# Side-chain replacements in a nanobody against a peptidylprolyl isomerase

The target is a peptidylprolyl isomerase from Hexamita inflata.

Target sequence: MNIEKKILRPGDGQHFPLRGQTITIHYTGAFTNKTVFDSSRHRNQVYRFRLGLDQTIKAFDIFYQMSLREHVVIKVPWQLAYGELGLPNVVPPKTDVMFDLELLKID

Starting nanobody, numbered sequentially: EVQLVESGGGLVQAGGSLRLFCAASGFSVSRSYIAWLRQAPGKRREWVALILYNGNTDYADSVKDRFTISRDNAKNTVSLQMNSLKPEDTAIYFCARRRGAIFRLWGQGTQVTVSS

This is the structural model for those sequences.
Amino acid sequence: MNIEKKILRPGDGQHFPLRGQTITIHYTGAFTNKTVFDSSRHRNQVYRFRLGLDQTIKAFDIFYQMSLREHVVIKVPWQLAYGELGLPNVVPPKTDVMFDLELLKID
Amino acid sequence: EVQLVESGGGLVQAGGSLRLFCAASGFSVSRSYIAWLRQAPGKRREWVALILYNGNTDYADSVKDRFTISRDNAKNTVSLQMNSLKPEDTAIYFCARRRGAIFRLWGQGTQVTVSS
């Protein structure tokens, strides 16, 4: 299963996060019909997590391939997102999703 | 301070039972979406049980009918009763608070080991 990535704004091409580093991002998750199910931007609250430590869906491993300040949209097959079970009240079972992702900071 | 702390893990024989506890501080479990997740060696972390603030529960197929998630609002805890345990249930078990599509607050985890 492949993640389709479209670059909206290139990053610096030089600083890529490594496994275990804390990164700061903005994300917006939407269904393929463009309906938003969650957004860090709508809450005006960045999301910080340690890359590669299974704190997020598999698709967020895409950040290994993103440089600082890169802004992308990805289309994610459900197997790499919320899987067969989905996430109750947020994402139905077996549902492909899209994410708008922006890499804001690498610690 | 906002925290989740897991307890109750241990070594148990296959077919046995174990009860895990998740103590919350700094927020109310009654108004939160709380999940139990597990991470087996070399595997990705996966959710196994959820309880919503309205009390509705949901389970992964691999644990359905064997695990029961429950909430004690007076003690501000969430627990996971695990029955008919199998060696494949061996994992570190985490409780986590969900906000939207993201788990933002994690406990440190408690080890469960099921021997044959």

Every structure and binding outcome here is a computed prediction, with no measurement behind it.

## Step 1: R98→Q, R99→Q and A101→V

If we swap in R98→Q, R99→Q and A101→V, does the binder hold the target any differently?

Yes, its predicted hold is far weaker. In the starting CDR3 loop, R98 contacts target L87 and P88, R99 rests against target R43, and A101 nestles against target F37 and D38. The variant cannot be placed reliably, so contacts cannot show which replacement is responsible. The starting design remains the reference, the best so far.

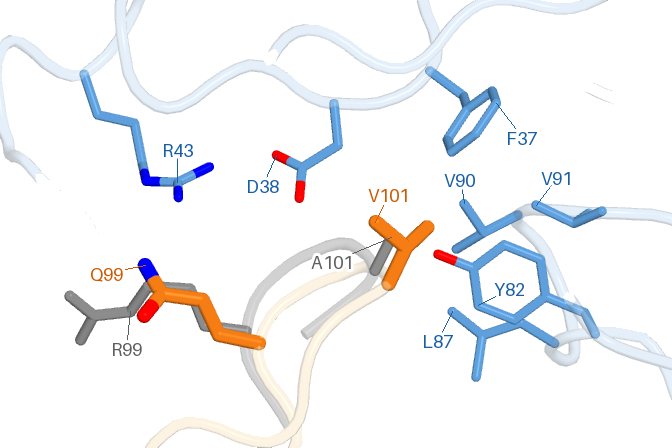
A101→V and R99→Q near target F37, D38, R43 and Y82, with old side chains gray, new ones orange and target residues blue. Each close-up shows one of several predicted models, with close polar atoms joined by dashes; some don't hold up in repeat predictions, and the text doesn't count them.

## Step 2: R99→S

Would the binder bind better or worse after R99→S?

Far better, as modelled. Arginine at this CDR3 position lies against target R43, whereas serine only grazes target Y27, D38 and R43. Removing a positive charge beside another plausibly relieves repulsion. The binder's framework also gains contacts, R45 with target D54 and A60 with target L85. This variant becomes the reference.

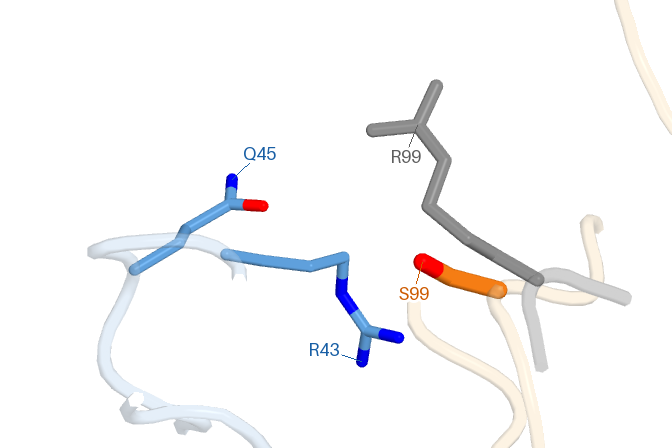
R99→S beside target R43 and Q45.

## Step 3: D58→Y and I102→M

Do D58→Y and I102→M enhance binding to the target?

Yes, predicted binding improves. In CDR2, Y58 lies against target P88, as the aspartate does. In CDR3, M102 keeps isoleucine's contacts with target Y27 and Y47 and also reaches F60 and F99, while binder R104 gains contact with target Y47. A longer, flexible side chain may fill this aromatic pocket better, though neither replacement is tested alone. Both enter the reference.

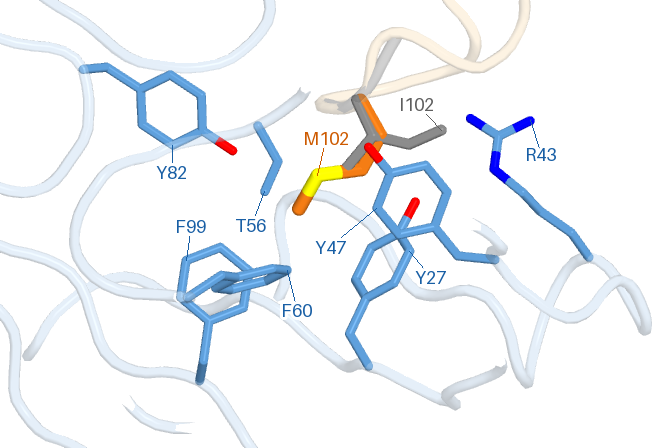
I102→M among target Y27, Y47, F60 and F99.

## Step 4: L50→H, G100→T and F103→Y

With L50→H, G100→T and F103→Y swapped in, does the binder's hold change?

Yes, it is predicted to weaken greatly. In the reference, L50 in CDR2 touches target P88. In CDR3, G100 skims target D38, R43, L87 and V90, and the F103 backbone hydrogen-bonds to target Y47. No dependable arrangement emerges for the variant, leaving the cause open. The reference stands.

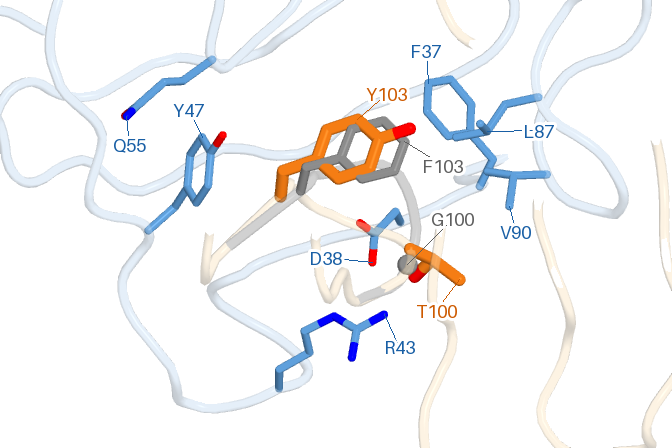
G100→T and F103→Y, laid onto the reference pose, near target D38, Y47, L87 and V90.

## Step 5: Y33→D, L52→D and S99→Q

Would binding be better or worse after Y33→D, L52→D and S99→Q?

Better, by prediction. In CDR2, D52 hydrogen-bonds to target N89, which leucine only brushes. In CDR3, Q99 trades serine's faint contacts for packing against target R43 and a hydrogen bond to target Q45. Position 33 in CDR1 has no lasting contact either way, and binder L50 loses touch with target P88. The new hydrogen bonds are a plausible shared explanation, and all three replacements join the reference.

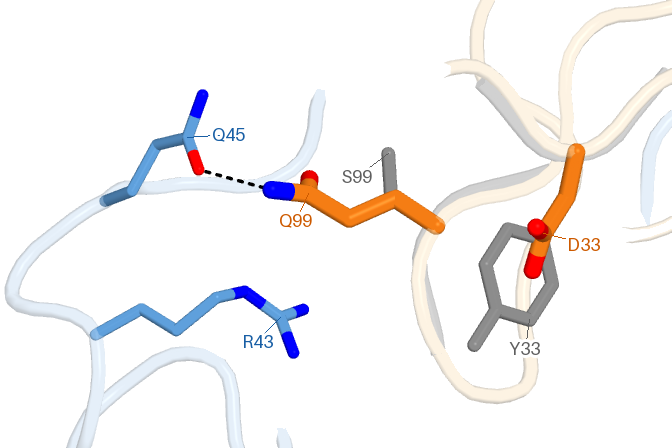
S99→Q and Y33→D, shown with target R43 and Q45.

## Step 6: Y58→M and F103→I

Does the variant with Y58→M and F103→I bind more strongly?

No, computed binding drops sharply. Binder M58 touches target P88 and N89 but lacks tyrosine's hydrogen bond to N89. Binder I103 keeps the backbone bond to target Y47 but loses phenylalanine's contact with L87. Framework contacts with target L53, L85 and G86 also disappear, suggesting that one or both rings help seat the binder. Neither replacement is kept.

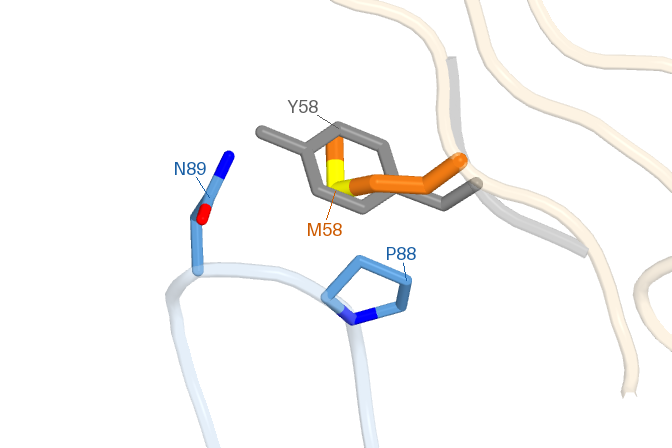
Y58→M beside target P88 and N89.

## Step 7: D52→Q, Q99→L and A101→L

If we introduce D52→Q, Q99→L and A101→L, does the binder hold on differently?

Yes, its modelled hold is much poorer, and it adopts a different pose. Binder positions 52 and 99 lose their hydrogen bonds to target N89 and Q45. Binder L101 leaves alanine's site at target F37 and D38 for Y27, Y47, F60 and Y82, perhaps because leucine is too large for the original niche. The reference is unchanged.

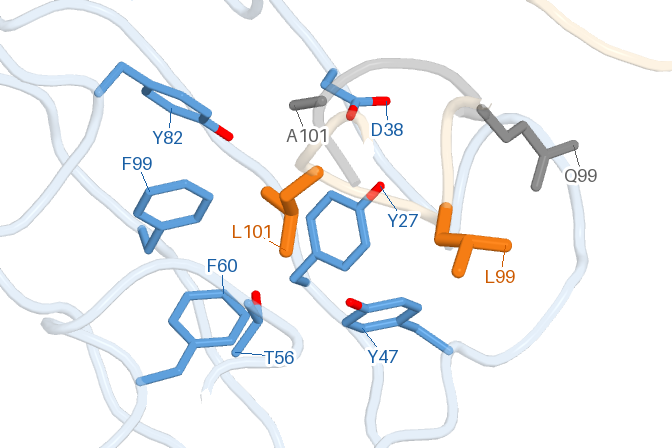
A101→L and Q99→L with target Y27, Y47, F60 and Y82.

## Step 8: A101→T

Would the binder fare better or worse after A101→T?

Far worse, according to the prediction. Alanine touches target F37 and D38, and its backbone hydrogen-bonds to D38 and Y82. Threonine adds packing against target Y82, L87 and V90 and side-chain bonds to D38 and Y82, but gives up the backbone bond to Y82. Meanwhile, binder D52 and R98 lose their bonds to target N89 and P88, and binder F103 leaves target L87. The extra bulk seems to gain local contacts at the expense of the neighboring ones. The reference keeps alanine.

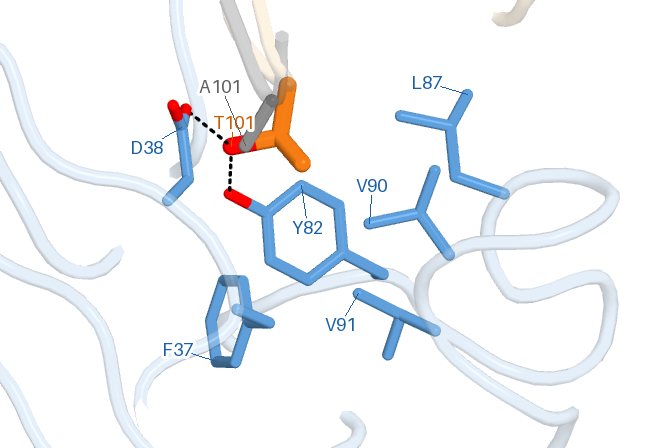
A101→T among target F37, D38, Y82, L87 and V90.

## Step 9: Y58→P and F103→G

Do Y58→P and F103→G strengthen binding?

No, they greatly reduce predicted binding. Binder P58 still meets target P88 but has no hydrogen bond to N89, and binder G103 retains the backbone bond to target Y47 with no side chain to cover L87. Binder A60 and R104 also lose their packing against target L85 and Y47. Lost aromatic surface may again matter, as may altered backbone flexibility. Both replacements are dropped.

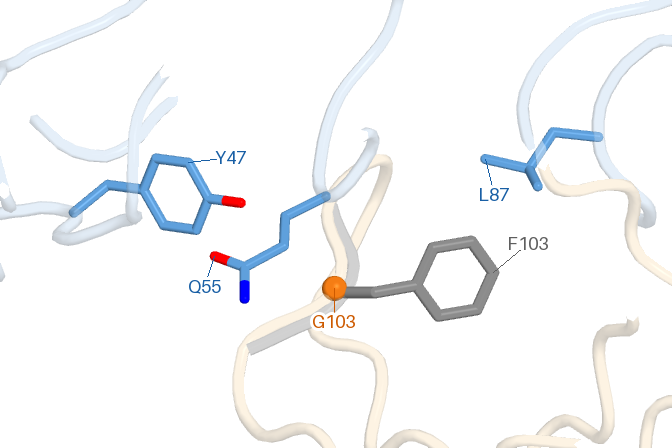
F103→G near target Y47, Q55 and L87.

## Step 10: G100→T

If we swap in G100→T alone, is the hold any different?

Not really; it is predicted to be about the same. Threonine settles against target D38 and V90, which glycine hardly reaches, while binder A60 loses contact with target L85. This tolerance suggests that the loss in step 4 involves its other replacements or their combination, although that step uses an earlier reference. Glycine stays.

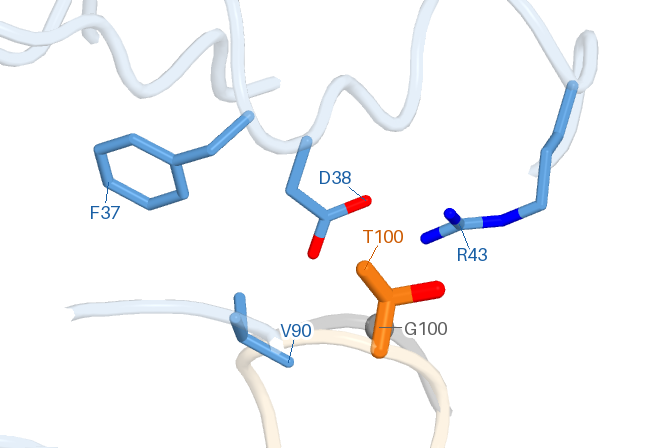
G100→T beside target F37, D38, R43 and V90.

## Step 11: R98→A, G100→I and M102→H

Would the binder bind better or worse after R98→A, G100→I and M102→H?

Much worse, as computed, and its position on the target becomes uncertain. The replacements remove the arginine that contacts target L87 and P88, add bulk near target D38, and substitute a more polar ring for the methionine in the aromatic pocket. Any of these could contribute, and none is carried forward.

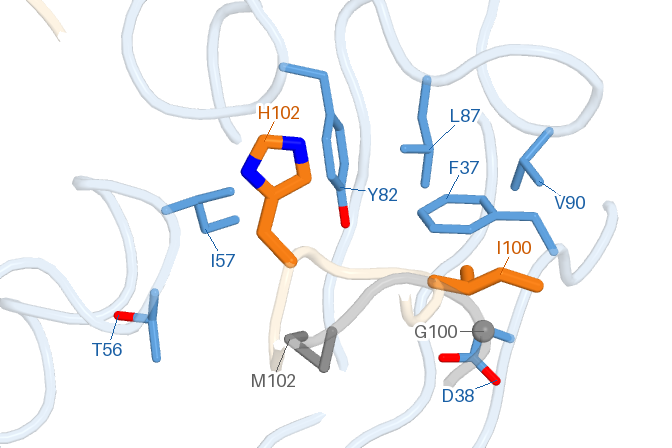
M102→H and G100→I with target F37, D38, I57 and Y82.

## Step 12: R104→Y

Does R104→Y enhance binding?

No, predicted binding is essentially unaltered. In CDR3, R104 lies against target Q45 and Y47 and hydrogen-bonds to the V46 backbone, but it also sits near the positive charge of target R43. Tyrosine keeps only the Y47 contact. Relief from repulsion may offset the lost interactions. The reference retains arginine.

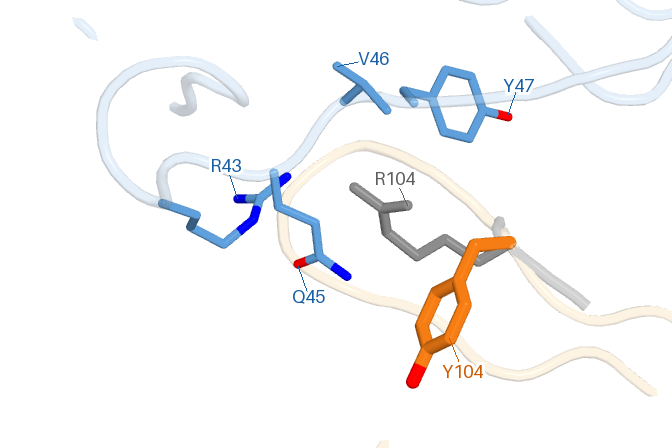
R104→Y beside target R43, Q45, V46 and Y47.

## Step 13: D52→N, R98→I and G100→V

With D52→N, R98→I and G100→V in place, does the binder grip differently?

Yes, its expected grip is far weaker. The replacements alter residues that hydrogen-bond to target N89 and the P88 backbone, and enlarge the glycine near target D38 and V90. With no trustworthy pose for the variant, contacts cannot explain the loss. The reference stays as it is.

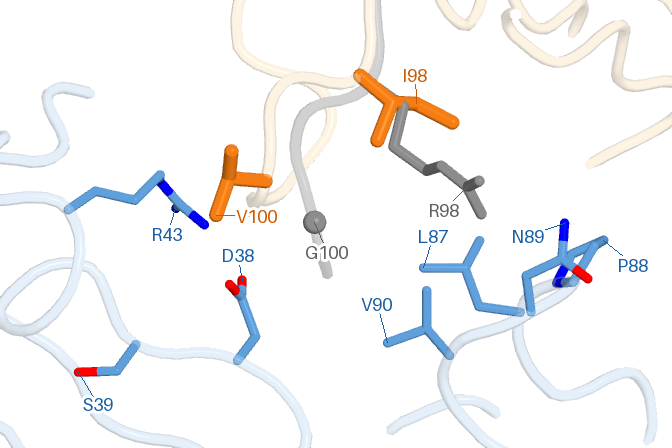
G100→V and R98→I, laid onto the reference pose, near target D38, L87, P88 and V90.

## Step 14: Q99→W and M102→W

Is binding better or worse after Q99→W and M102→W?

Far worse, in the model. Binder W99 finds no stable partner, giving up glutamine's contacts with target R43 and Q45. Binder W102 keeps methionine's partners, adds target T56, I57 and Y82, and hydrogen-bonds to Y27. Nearby contacts rearrange: binder R104 gains a bond to target Y27, but binder F103 and R45 lose theirs to target Y47 and L53. The large rings may disturb the seating more than they improve the packing. Neither is adopted.

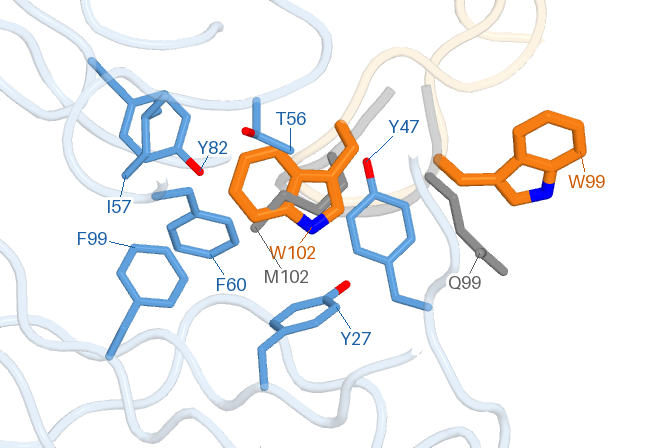
M102→W and Q99→W with target Y27, Y47, F60, Y82 and F99.

## Step 15: R98→Y, G100→H and M102→I

Do R98→Y, G100→H and M102→I improve binding?

No, predicted binding falls steeply, and the pose shifts. Binder Y98 touches target L87 without arginine's bond to P88, and binder H100 leans on target R43. Binder I102 keeps the aromatic pocket contacts and adds a backbone bond to target I57. Despite other new contacts, framework Q39 and R44 lose their hydrogen bond and salt bridge to target D54, which may outweigh the gains. The reference is retained.

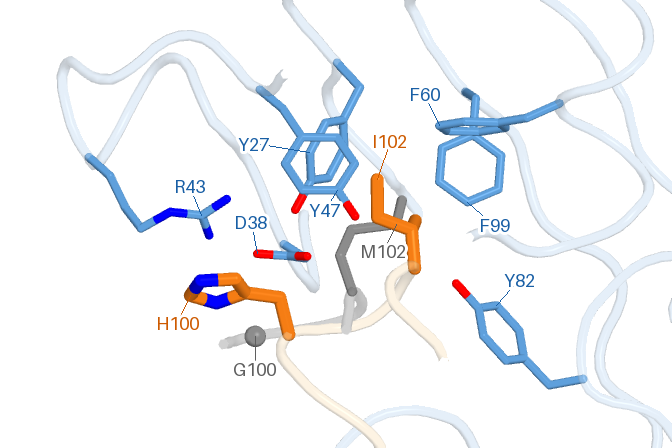
M102→I and G100→H with target Y27, R43, Y47, F60 and F99.

## Step 16: Y58→F and R98→K

If we swap in Y58→F and R98→K, does the hold change?

Not really; the modelled hold is similar. Binder F58 rests against target P88 and N89, and binder K98 against target L87, but the hydrogen bonds from these positions to N89 and P88 are gone. This suggests that a ring at 58 and a long, positive side chain at 98 matter more than those bonds. The reference keeps Y58 and R98.

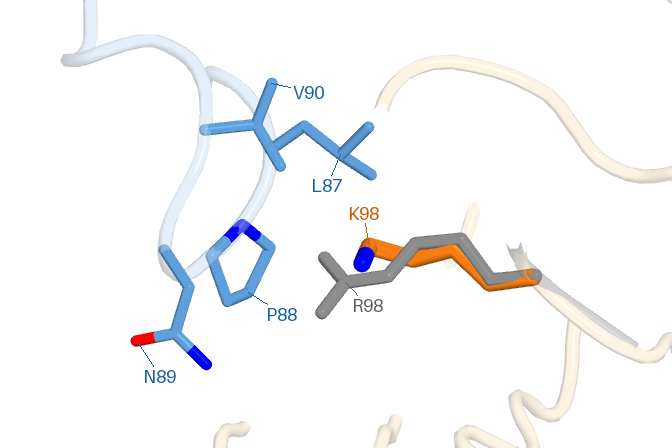
R98→K beside target L87, P88, N89 and V90.

## Step 17: G100→S, M102→L and R104→A

Would the binder bind better or worse after G100→S, M102→L and R104→A?

Worse, the prediction says. Binder S100 gains a hydrogen bond to target D38, but binder L102 misses target F99, which methionine reaches. Binder A104 scarcely meets target Y47 and loses arginine's contacts with Q45 and V46. Reduced packing at 102 and 104 may cost more than the new bond returns. These replacements are set aside.

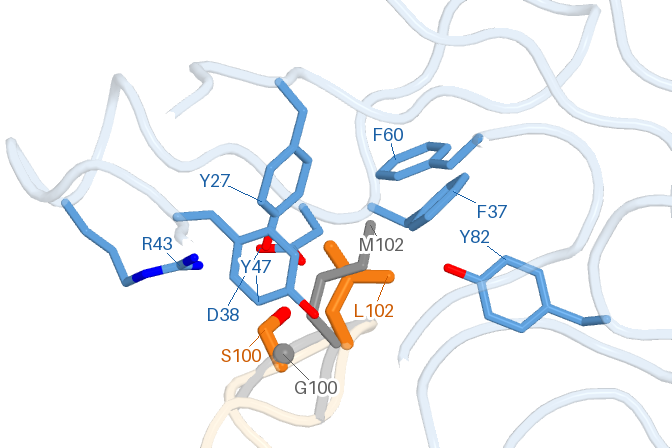
M102→L and G100→S with target Y27, D38, Y47 and F60.

## Step 18: G100→M and A101→N

Does the variant with G100→M and A101→N enhance binding?

No, computed binding is far weaker, and no reliable placement emerges. In the reference, these small CDR3 residues sit by target D38, with the A101 backbone bonded to target D38 and Y82. Crowding would fit the other results at 101, but it remains an inference. Neither replacement is kept.

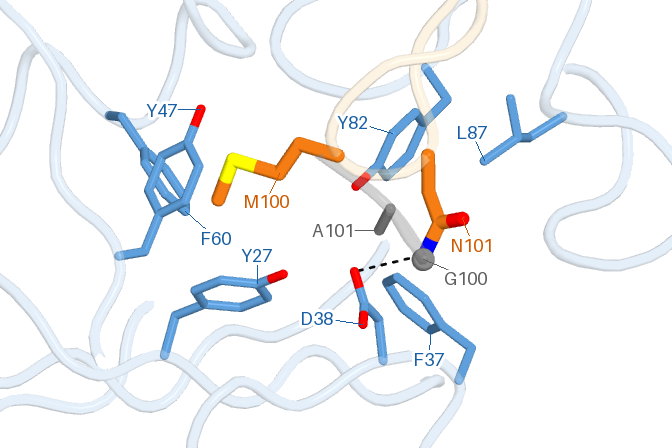
A101→N and G100→M with target F37, D38, Y82 and L87.

## The resulting design

The best design overall comes from step 5 and is predicted to bind far better than the start. Relative to the starting nanobody, it carries Y33→D, L52→D, D58→Y, R99→Q and I102→M.

Final sequence: EVQLVESGGGLVQAGGSLRLFCAASGFSVSRSDIAWLRQAPGKRREWVALIDYNGNTYYADSVKDRFTISRDNAKNTVSLQMNSLKPEDTAIYFCARRQGAMFRLWGQGTQVTVSS

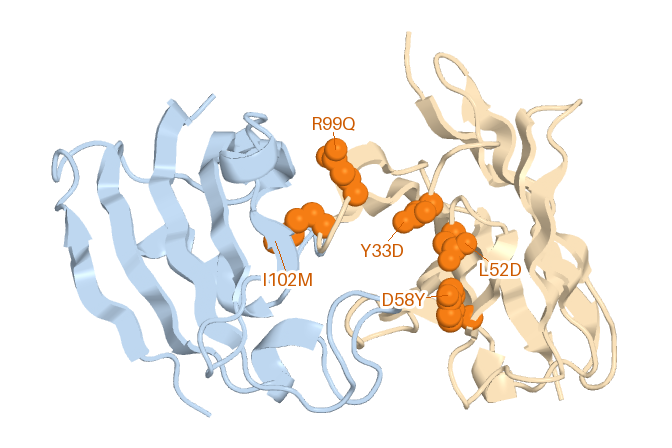
The whole final complex, with the target pale blue, the binder pale orange and side chains that differ from the start as orange spheres.

## What does this target want from a binder?

The predictions favor a CDR3 with a small residue at 101 and a flexible, hydrophobic one at 102. Alanine fits against target F37 and D38, while methionine reaches the pocket of target Y27, Y47, F60 and F99. At binder 99, beside target R43, they favor a neutral polar side chain such as serine or glutamine. Binder 100 tolerates threonine, and 104 tolerates tyrosine.

Along the target's L85 to N89 loop, the favored binders have an aromatic ring at 58, phenylalanine at 103, arginine or lysine at 98, and a hydrogen-bonding aspartate at 52, although these preferences come from combined replacements. The framework also carries the modelled interface: binder Q39, R44 and R45 meet target D54, binder W47 and A60 meet target L85, and binder W106 meets target Q55.

The predictions argue most directly against arginine at binder 99 and added bulk at 101. More tentatively, they disfavor large residues at 100 and removing the rings at 58 and 103 together. They also warn against chasing extra local contacts that unseat the rest of the interface.